A protein surface that mixes exposed aromatic rings with polar groups poses a chemical problem: a binder has to cover the nonpolar parts without leaving hydrogen-bonding groups buried and unpaired. The site considered here, on plastocyanin, is such a surface, with phenylalanine and valine side chains on its strands and aspartate, asparagine and proline in its loops. The binder is a nanobody (VHH).

Target sequence: MPISLTKLVSAGATAVTLAAATAATAQTHDVVIFDDAFFPAVIYVDAGDELRFVNNASAARNVSAGDGSWSSGTLETGSSFSQTVEANSQVTFIGTSLGENPKSYSGEISFDPAPLSE

Starting nanobody: EVQLVESGGGLVQPGGSLTLSCAASGSFDRINIMAWYRQAPGKKRELVAGISDQGQTIYMDSVKGRFTISRDNAKNSVYLQMNSLRAEDTAVYYCAAEVTYRGVFRIYWGQGTLVTVSS

Here is the predicted structure of the unmutated complex.
């Protein structure tokens, strides 16, 4: 008498299907553009976070990476521009006024833990 | 190093008013922005209002028309006039300053002042 039917592989798989966990939520960091400054000018981030630049200046501005890897283009007053932070992102970003005598100002991101505010 | 000292918090009835004050002292080349944040229990700290050294302002939507931020650059001080206060304005209010010193930007925080809006 034949016996041992091998366990067909189809037996006994308890399919533990965990619902796909939602990925950890990336944080959005708001950065306000004033006429000649960013607020905050130093943003502490993790890779995958988003920077949202909101132009509160009196006129259009450009915000771009210090190495040119991204740019908002012309960002009108009241408009916003979002940029995802990548692990190898340039840490400096530059705001530039538009027009005959453009002015520039800078801000930076840091992947370090935020320092104690003392 | 910069120190920020807040004052003016307290208990107030709904519809009432308070003025918050904050003075900065210490070593800096420029205080670019002064701002007020608040944090209610169980919530994230949120920007309430900010003002640049050029007088530009920003307000969160829920306080527009009720709160007014102002700044005295000679005293390195910022003020928040809070009118028509509501229960949801109850929070610890923090002064913040974005400072430039020798080309480096830093944000300094005060210790906070409690505002309670309750009957």
């Amino acid at each position: 008498m034949p016996i041992s039917l091998t366990k067909l592989v189809s037996a006994g798989a308890t399919a533990v299907t965990l619902a796909a966990a939602t990925a950890a939520t990336a944080q959005t960091h708001d950065v306000v553009i004033f006429d000649d400054a960013f607020f905050p000018a130093v943003i502490y981030v993790d890779a995958g976070d988003e920077l949202r630049f909101v132009n509160n200046a009196s006129a259009a501005r450009n915000v771009s990476a210090g190495d040119g890897s991204w740019s908002s283009g012309t960002l009108e007053t009241g408009s916003s521009f979002s940029q995802t932070v990548e692990a190898n992102s340039q840490v400096t970003f530059i705001g530039t006024s538009l027009g005959e005598n453009p002015k520039s100002y800078s801000g930076e991101i840091s992947f370090d833990p935020a320092p104690l505010s003392e | 190093e910069v120190q920020l000292v807040e004052s003016g918090g307290g208990l107030v009835q709904p519809g009432g008013s308070l003025t918050l004050s904050c003075a900065a002292s210490g070593s800096f080349d420029r205080i670019n922005i002064m701002a007020w944040y608040r944090q209610a229990p169980g919530k994230k700290r949120e920007l309430v209002a900010g003002i640049s050294d050029q007088g530009q302002t920003i307000y969160m939507d829920s306080v527009k028309g009720r709160f007014t931020i102002s700044r005295d650059n000679a005293k390195n001080s910022v003020y928040l006039q809070m009118n028509s206060l509501r229960a949801e304005d109850t929070a610890v209010y923090y002064c913040a300053a974005e400072v430039t010193y020798r080309g480096v930007f830093r944000i300094y925080w005060g210790q906070g002042t409690l505002v309670t809006v309750s009957s």

All structures and outcomes are computed, so each statement about binding rests on a prediction and none on a measurement. Residues are numbered sequentially along each chain, without an antibody numbering scheme. Each mutant is made from, and compared with, the working design, meaning the best one so far.

## Glu98Leu

Glu98Leu, in the binder's CDR3 loop, lowers predicted affinity. The change replaces a carboxylate with a nonpolar side chain of similar size. Neither the starting nanobody nor the mutant can be placed reliably on the target, so contacts offer no explanation.

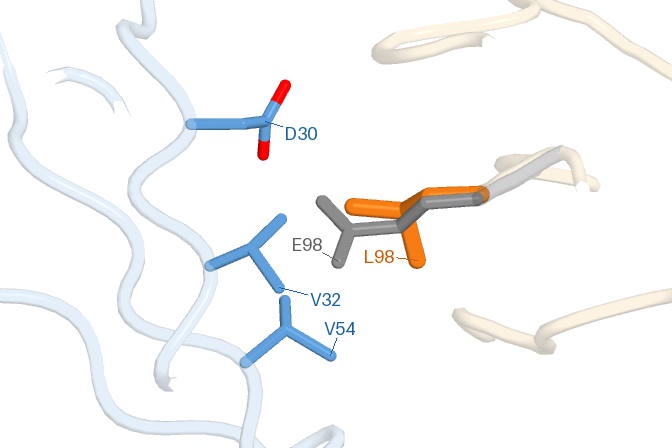
Glu98Leu near target Asp30, Val32 and Val54, with the old binder laid onto the new pose, the old side chain gray, the new one orange and target residues blue. Only one of the repeated predictions is pictured each time, with dashes for its possible hydrogen bonds; a bond that most other predictions lack is treated as absent in the text.

## Glu98Val

Predicted affinity is also lower with Glu98Val. Valine is shorter than leucine and branches closer to the backbone, and the binding geometry remains uncertain. The two results may reflect a preference for a polar or charged group at binder position 98.

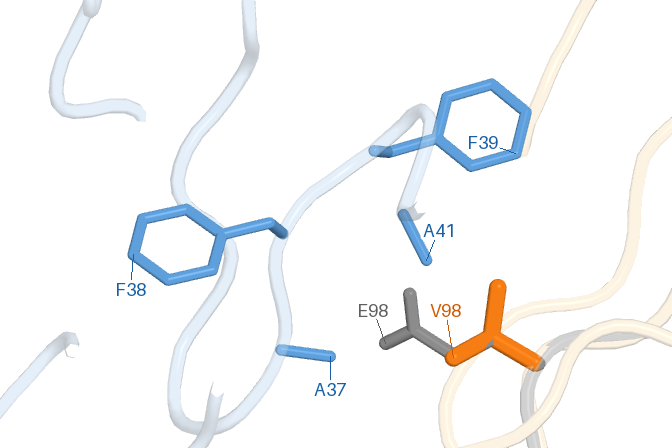
Glu98Val, overlaid on the new pose, with target Ala37, Phe38, Phe39 and Ala41.

## Glu98Asp + Ile107Leu

The CDR3 mutant Glu98Asp + Ile107Leu has lower predicted affinity. One change shortens an acid by a methylene group, and the other moves the branch of a hydrophobic side chain. The complex is too uncertain to interpret, and the loss cannot be assigned to either change.

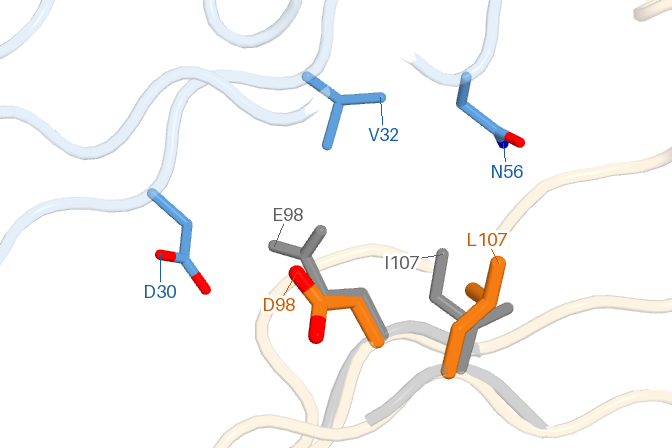
Glu98Asp + Ile107Leu, overlaid on the new pose, with target Asp30, Val32 and Asn56.

## Ile33Gln

In CDR1, Ile33Gln gives lower predicted affinity. A flexible polar amide takes the place of a branched hydrocarbon. The loss of nonpolar surface could matter, but there is no dependable model of the interface to show it.

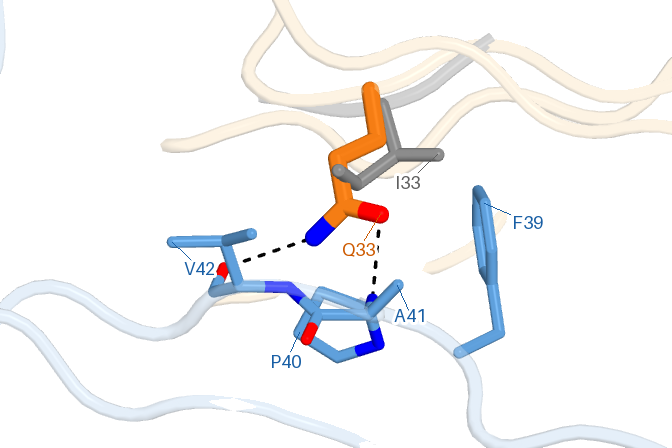
Ile33Gln, overlaid on the new pose, with target Phe39, Pro40, Ala41 and Val42.

## Ser52Met + Gln56Asn

With Ser52Met + Gln56Asn, both in CDR2, predicted affinity is lower. A small hydroxyl side chain becomes a long thioether, while the nearby amide loses some reach. The nanobody's placement is unresolved, and the two effects cannot be separated.

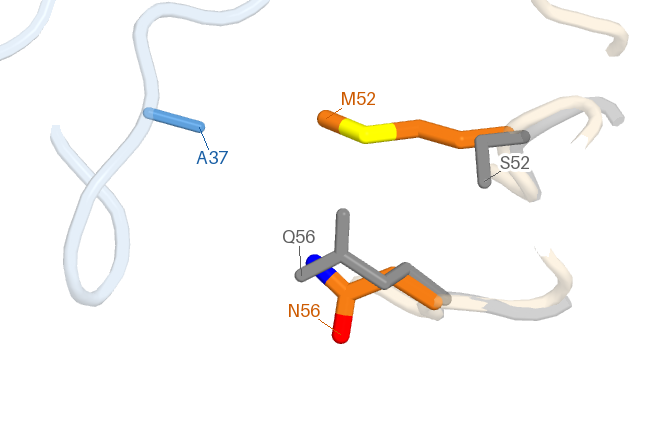
Ser52Met + Gln56Asn, overlaid on the new pose, with target Ala37.

## Ile33Tyr + Gln56Val

Ile33Tyr + Gln56Val lowers predicted affinity. The mutant adds a bulky ring to CDR1 and removes a hydrogen-bonding amide from CDR2. Either could be costly, but no trustworthy contacts are available to decide between them.

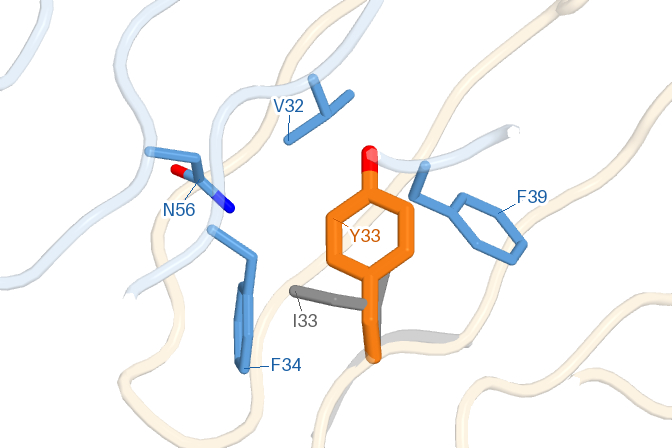
The Ile33Tyr change, overlaid on the new pose, with target Val32, Phe34, Phe39 and Asn56.

## Arg30Tyr + Glu98Leu

Predicted affinity is lower for Arg30Tyr + Glu98Leu. The pair removes a positive charge from CDR1 and a negative one from CDR3, and the binding mode stays undefined. Glu98Leu is unfavorable alone, and adding the tyrosine does not make up the deficit.

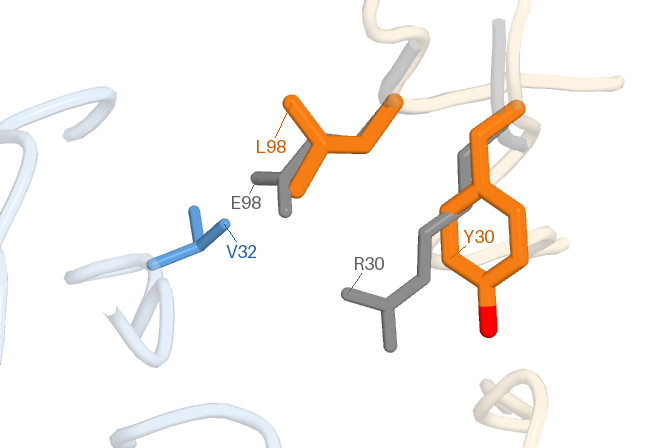
Arg30Tyr + Glu98Leu, overlaid on the new pose, with target Val32.

## Gln56Tyr

The single CDR2 change Gln56Tyr yields lower predicted affinity. Exchanging the flexible amide for a phenol ring does not settle the nanobody into a credible position. Every mutant so far that replaces binder Gln56 fares worse, although only this one isolates that position.

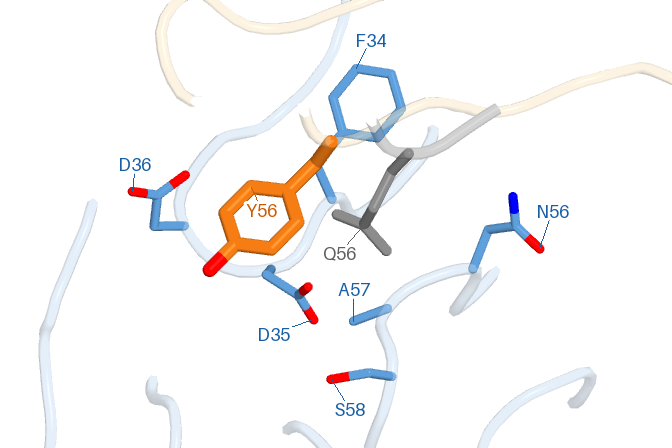
Gln56Tyr with target Phe34, Asp35, Asp36, Asn56, Ala57 and Ser58.

## Phe105His

Phe105His, in CDR3, has lower predicted affinity. Histidine keeps a flat ring but is smaller and more polar than phenylalanine. The modelled complex is again too doubtful to supply a reason, and the starting nanobody remains the working design.

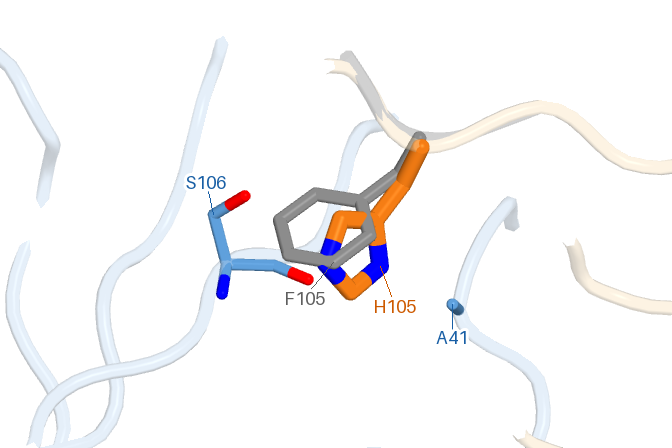
Phe105His, overlaid on the new pose, with target Ala41 and Ser106.

## Ile58Tyr

Ile58Tyr, in CDR2, has higher predicted affinity and becomes the working design. The nanobody now takes up a well-defined position, in which its Tyr58 rests against target Val32, Phe34 and Asn56. A broad aromatic ring plausibly suits this patch because it can span an aliphatic side chain, another ring and a flat amide. The modelled interaction is one of packing, with no evident hydrogen bond from the tyrosine hydroxyl.

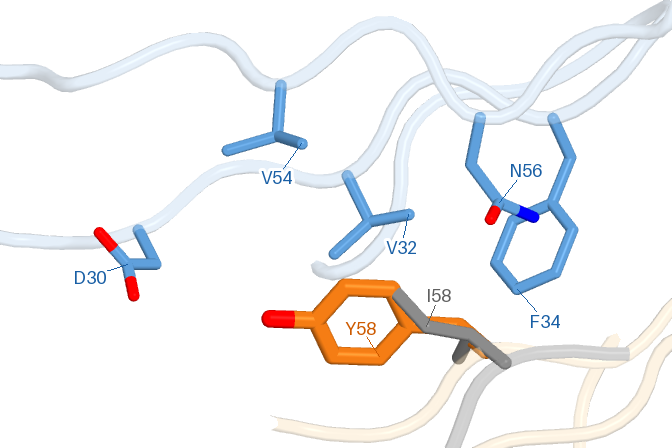
Ile58Tyr with target Asp30, Val32, Phe34, Val54 and Asn56.

## Gly50Asp

With Gly50Asp, predicted affinity is much lower. In the working design, Gly50 of CDR2 only grazes target Phe34, and with aspartate there the nanobody no longer has a reliable position. The light contact may mark a tight space, where a carboxylate would both crowd the ring and be cut off from water.

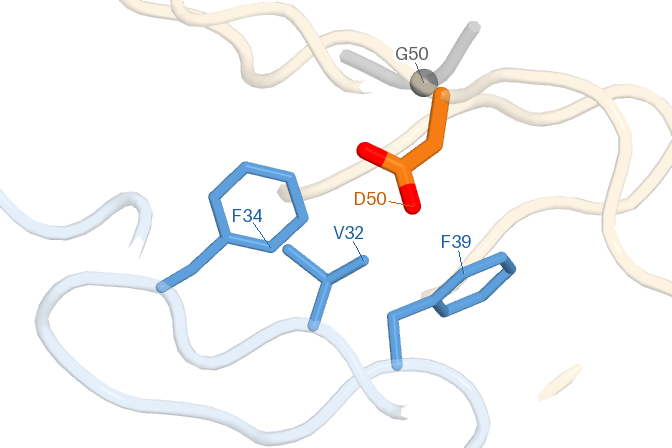
Gly50Asp with target Val32, Phe34 and Phe39.

## Glu98Asp + Phe105Ile

Glu98Asp + Phe105Ile gives much higher predicted affinity, and both CDR3 changes join Tyr58 in the working design. Binder Glu98 lies against target Phe39 and Ala41 and hydrogen-bonds to the Ala41 backbone. The shorter Asp98 keeps that bond and the Phe39 contact but gives up the packing against Ala41. At binder position 105, isoleucine contacts target Ala41, as phenylalanine does before the change.

No new partner appears for either residue, so the contacts alone do not explain the large gain. Two smaller side chains may let the loop fit more comfortably around target Ala41, but neither change can be credited separately.

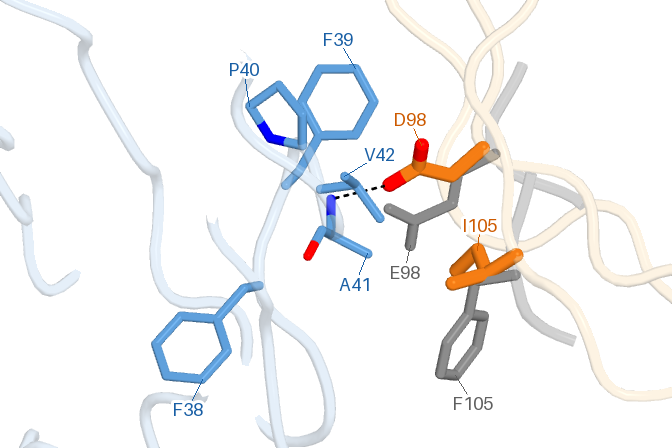
Glu98Asp + Phe105Ile with target Phe38, Phe39, Pro40, Ala41 and Val42.

## Tyr58Val

Predicted affinity is far lower for Tyr58Val. Valine still meets target Val32 and Asn56 but does not reach Phe34, which the tyrosine also covers. The result suggests that this CDR2 position needs a side chain broad enough to bridge the whole patch.

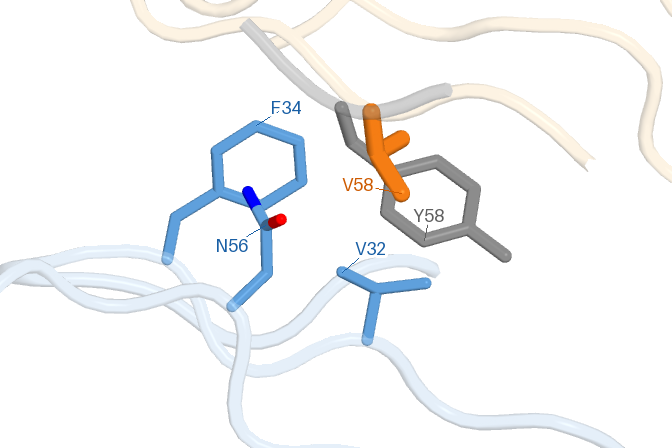
Tyr58Val with target Val32, Phe34 and Asn56.

## Ile33Val

Ile33Val leaves predicted affinity about the same. Either side chain at this CDR1 position sits against target Phe34 and Phe39, so the extra carbon of isoleucine seems to add little. A branched hydrocarbon of either size appears to suit these rings. The working design keeps Ile33.

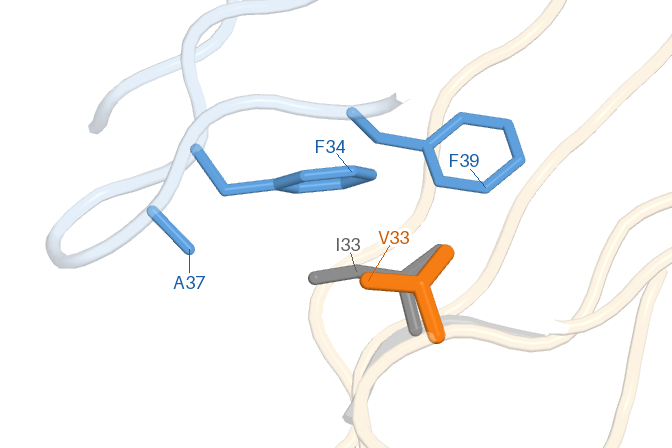
Ile33Val with target Phe34, Ala37 and Phe39.

## Ile107Leu

Predicted affinity is essentially unchanged by Ile107Leu. Leucine preserves the contacts that this CDR3 isoleucine makes with target Phe39 and Pro40, which suggests that nonpolar bulk matters more here than the position of the branch. The change is not carried forward.

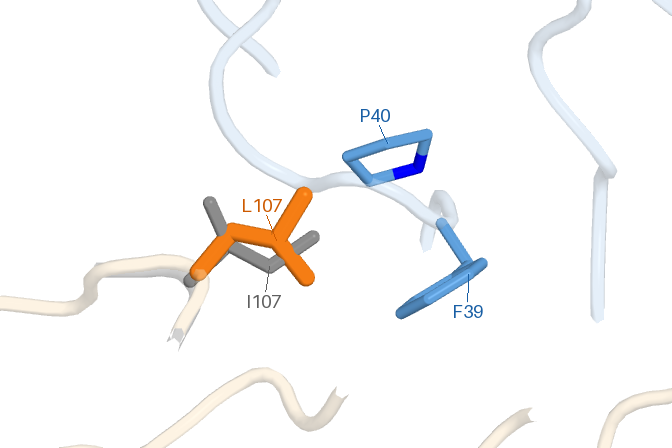
Ile107Leu with target Phe39 and Pro40.

## Tyr58Ile

Tyr58Ile, which restores the starting residue, makes predicted affinity much lower. Isoleucine touches the same target residues as tyrosine: Val32, Phe34 and Asn56. Simply reaching Phe34 is therefore not enough. Taken with Tyr58Val, the result points to the shape and area of the ring, which probably lies against this patch better than a β-branched side chain can. Tyr58 is retained.

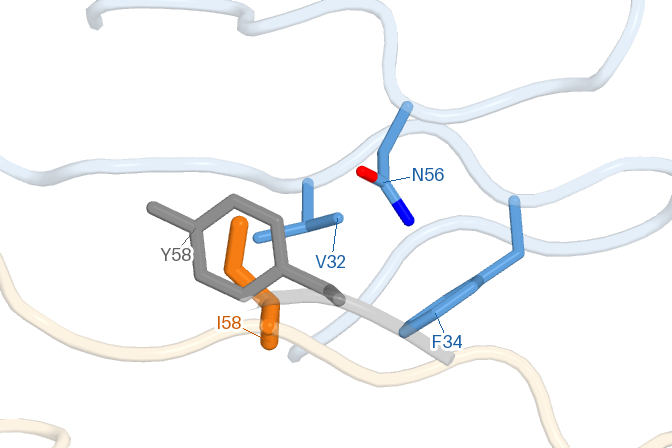
Tyr58Ile with target Val32, Phe34 and Asn56.

## Gly50Leu

The Gly50Leu mutant has far lower predicted affinity. As with aspartate, replacing the glycine that brushes target Phe34 leaves the complex without a dependable geometry. Because a charged and a nonpolar side chain both do badly, lack of room is a likelier cause than charge, although an effect on the binder's own backbone is also possible.

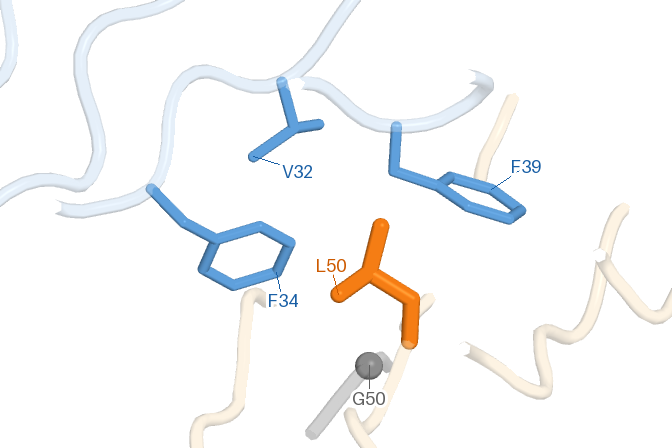
Gly50Leu with target Val32, Phe34 and Phe39.

## Ser52Thr

With Ser52Thr, predicted affinity is higher, and the change enters the working design. Both serine and threonine at this CDR2 position lie against target Phe34, but threonine offers the ring an added methyl group while keeping a hydroxyl. Nearby, binder Gln56 gains a hydrogen bond to target Asp35. The benefit may come from closer packing, from a small adjustment of the loop that positions Gln56, or from both.

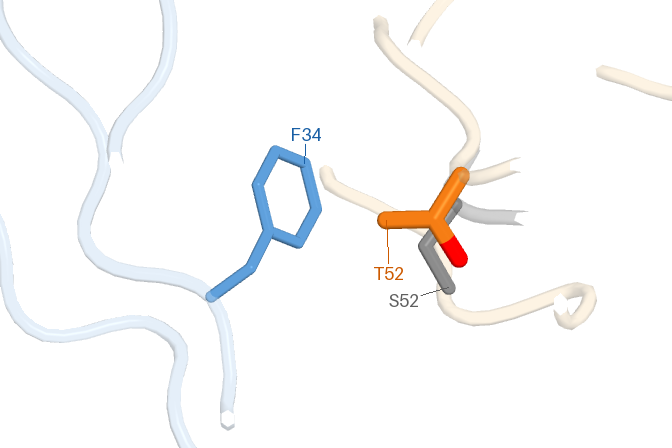
Ser52Thr with target Phe34.

## Ile105Gln

Ile105Gln results in much lower predicted affinity. Isoleucine sits against target Ala41, whereas glutamine makes only marginal contact with it. The effect spreads along CDR3: binder Asp98 loses its hydrogen bond to the Ala41 backbone, and binder Ile107 loses contact with target Pro40. A compact nonpolar residue at position 105 thus seems to help hold the loop against the target, and Ile105 stays.

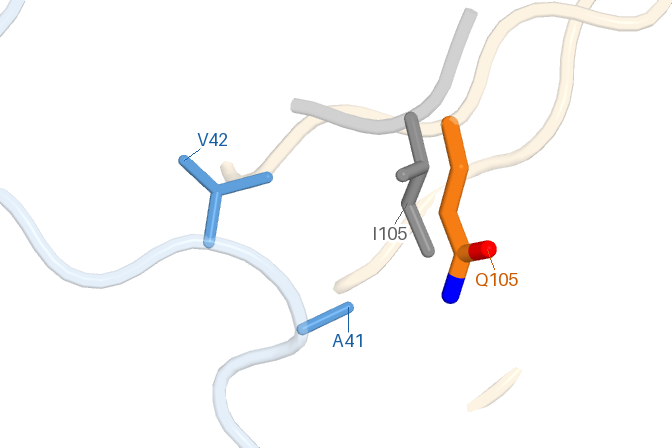
Ile105Gln with target Ala41 and Val42.

## The resulting design

The best design overall is Ser52Thr + Ile58Tyr + Glu98Asp + Phe105Ile. Its predicted affinity is much higher than that of the starting nanobody, and its interface is modelled with confidence.

Final sequence: EVQLVESGGGLVQPGGSLTLSCAASGSFDRINIMAWYRQAPGKKRELVAGITDQGQTYYMDSVKGRFTISRDNAKNSVYLQMNSLRAEDTAVYYCAADVTYRGVIRIYWGQGTLVTVSS

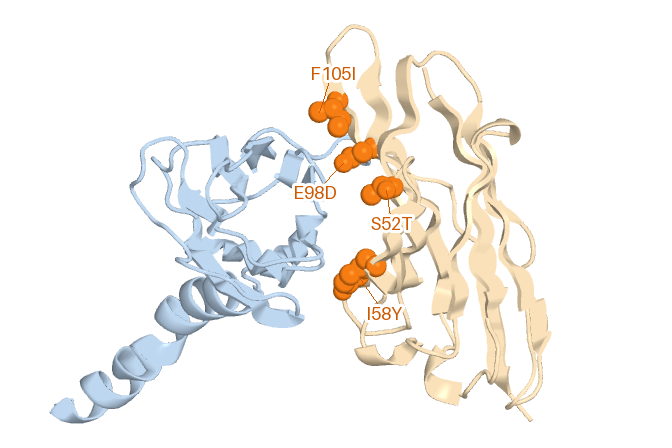
The whole final complex, with the target pale blue, the binder pale orange and the side chains that differ from the start shown as orange spheres.

## What this target wants from a binder

The predictions favor a binder that covers target Phe34 and Phe39 with closely fitting, mostly nonpolar side chains. On the Phe34 side, they favor an aromatic tyrosine at binder position 58, threonine at 52 and glycine at 50. Binder Gln56 supplies hydrogen bonds to target Asp35 and to the backbone of Asp35 and Asn56, while the backbone of binder Thr57 bonds to target Asn56. Isoleucine or valine at binder position 33 bridges the two target rings.

Target Phe39 is also met by binder Ala35, the framework residues Tyr37 and Leu47, and CDR3. In that loop, the predictions favor Asp98, bonded to the target Ala41 backbone, in combination with Ile105. Position 107 accepts isoleucine or leucine, and binder Arg106 rests against target Pro115.

The changes most clearly disfavored are added bulk at binder position 50, a branched aliphatic residue in place of the ring at 58, and polar glutamine at 105. Nonpolar residues at 98, glutamine at 33, tyrosine at 56 and histidine at 105 also lower predicted affinity, though that evidence comes from complexes of uncertain geometry.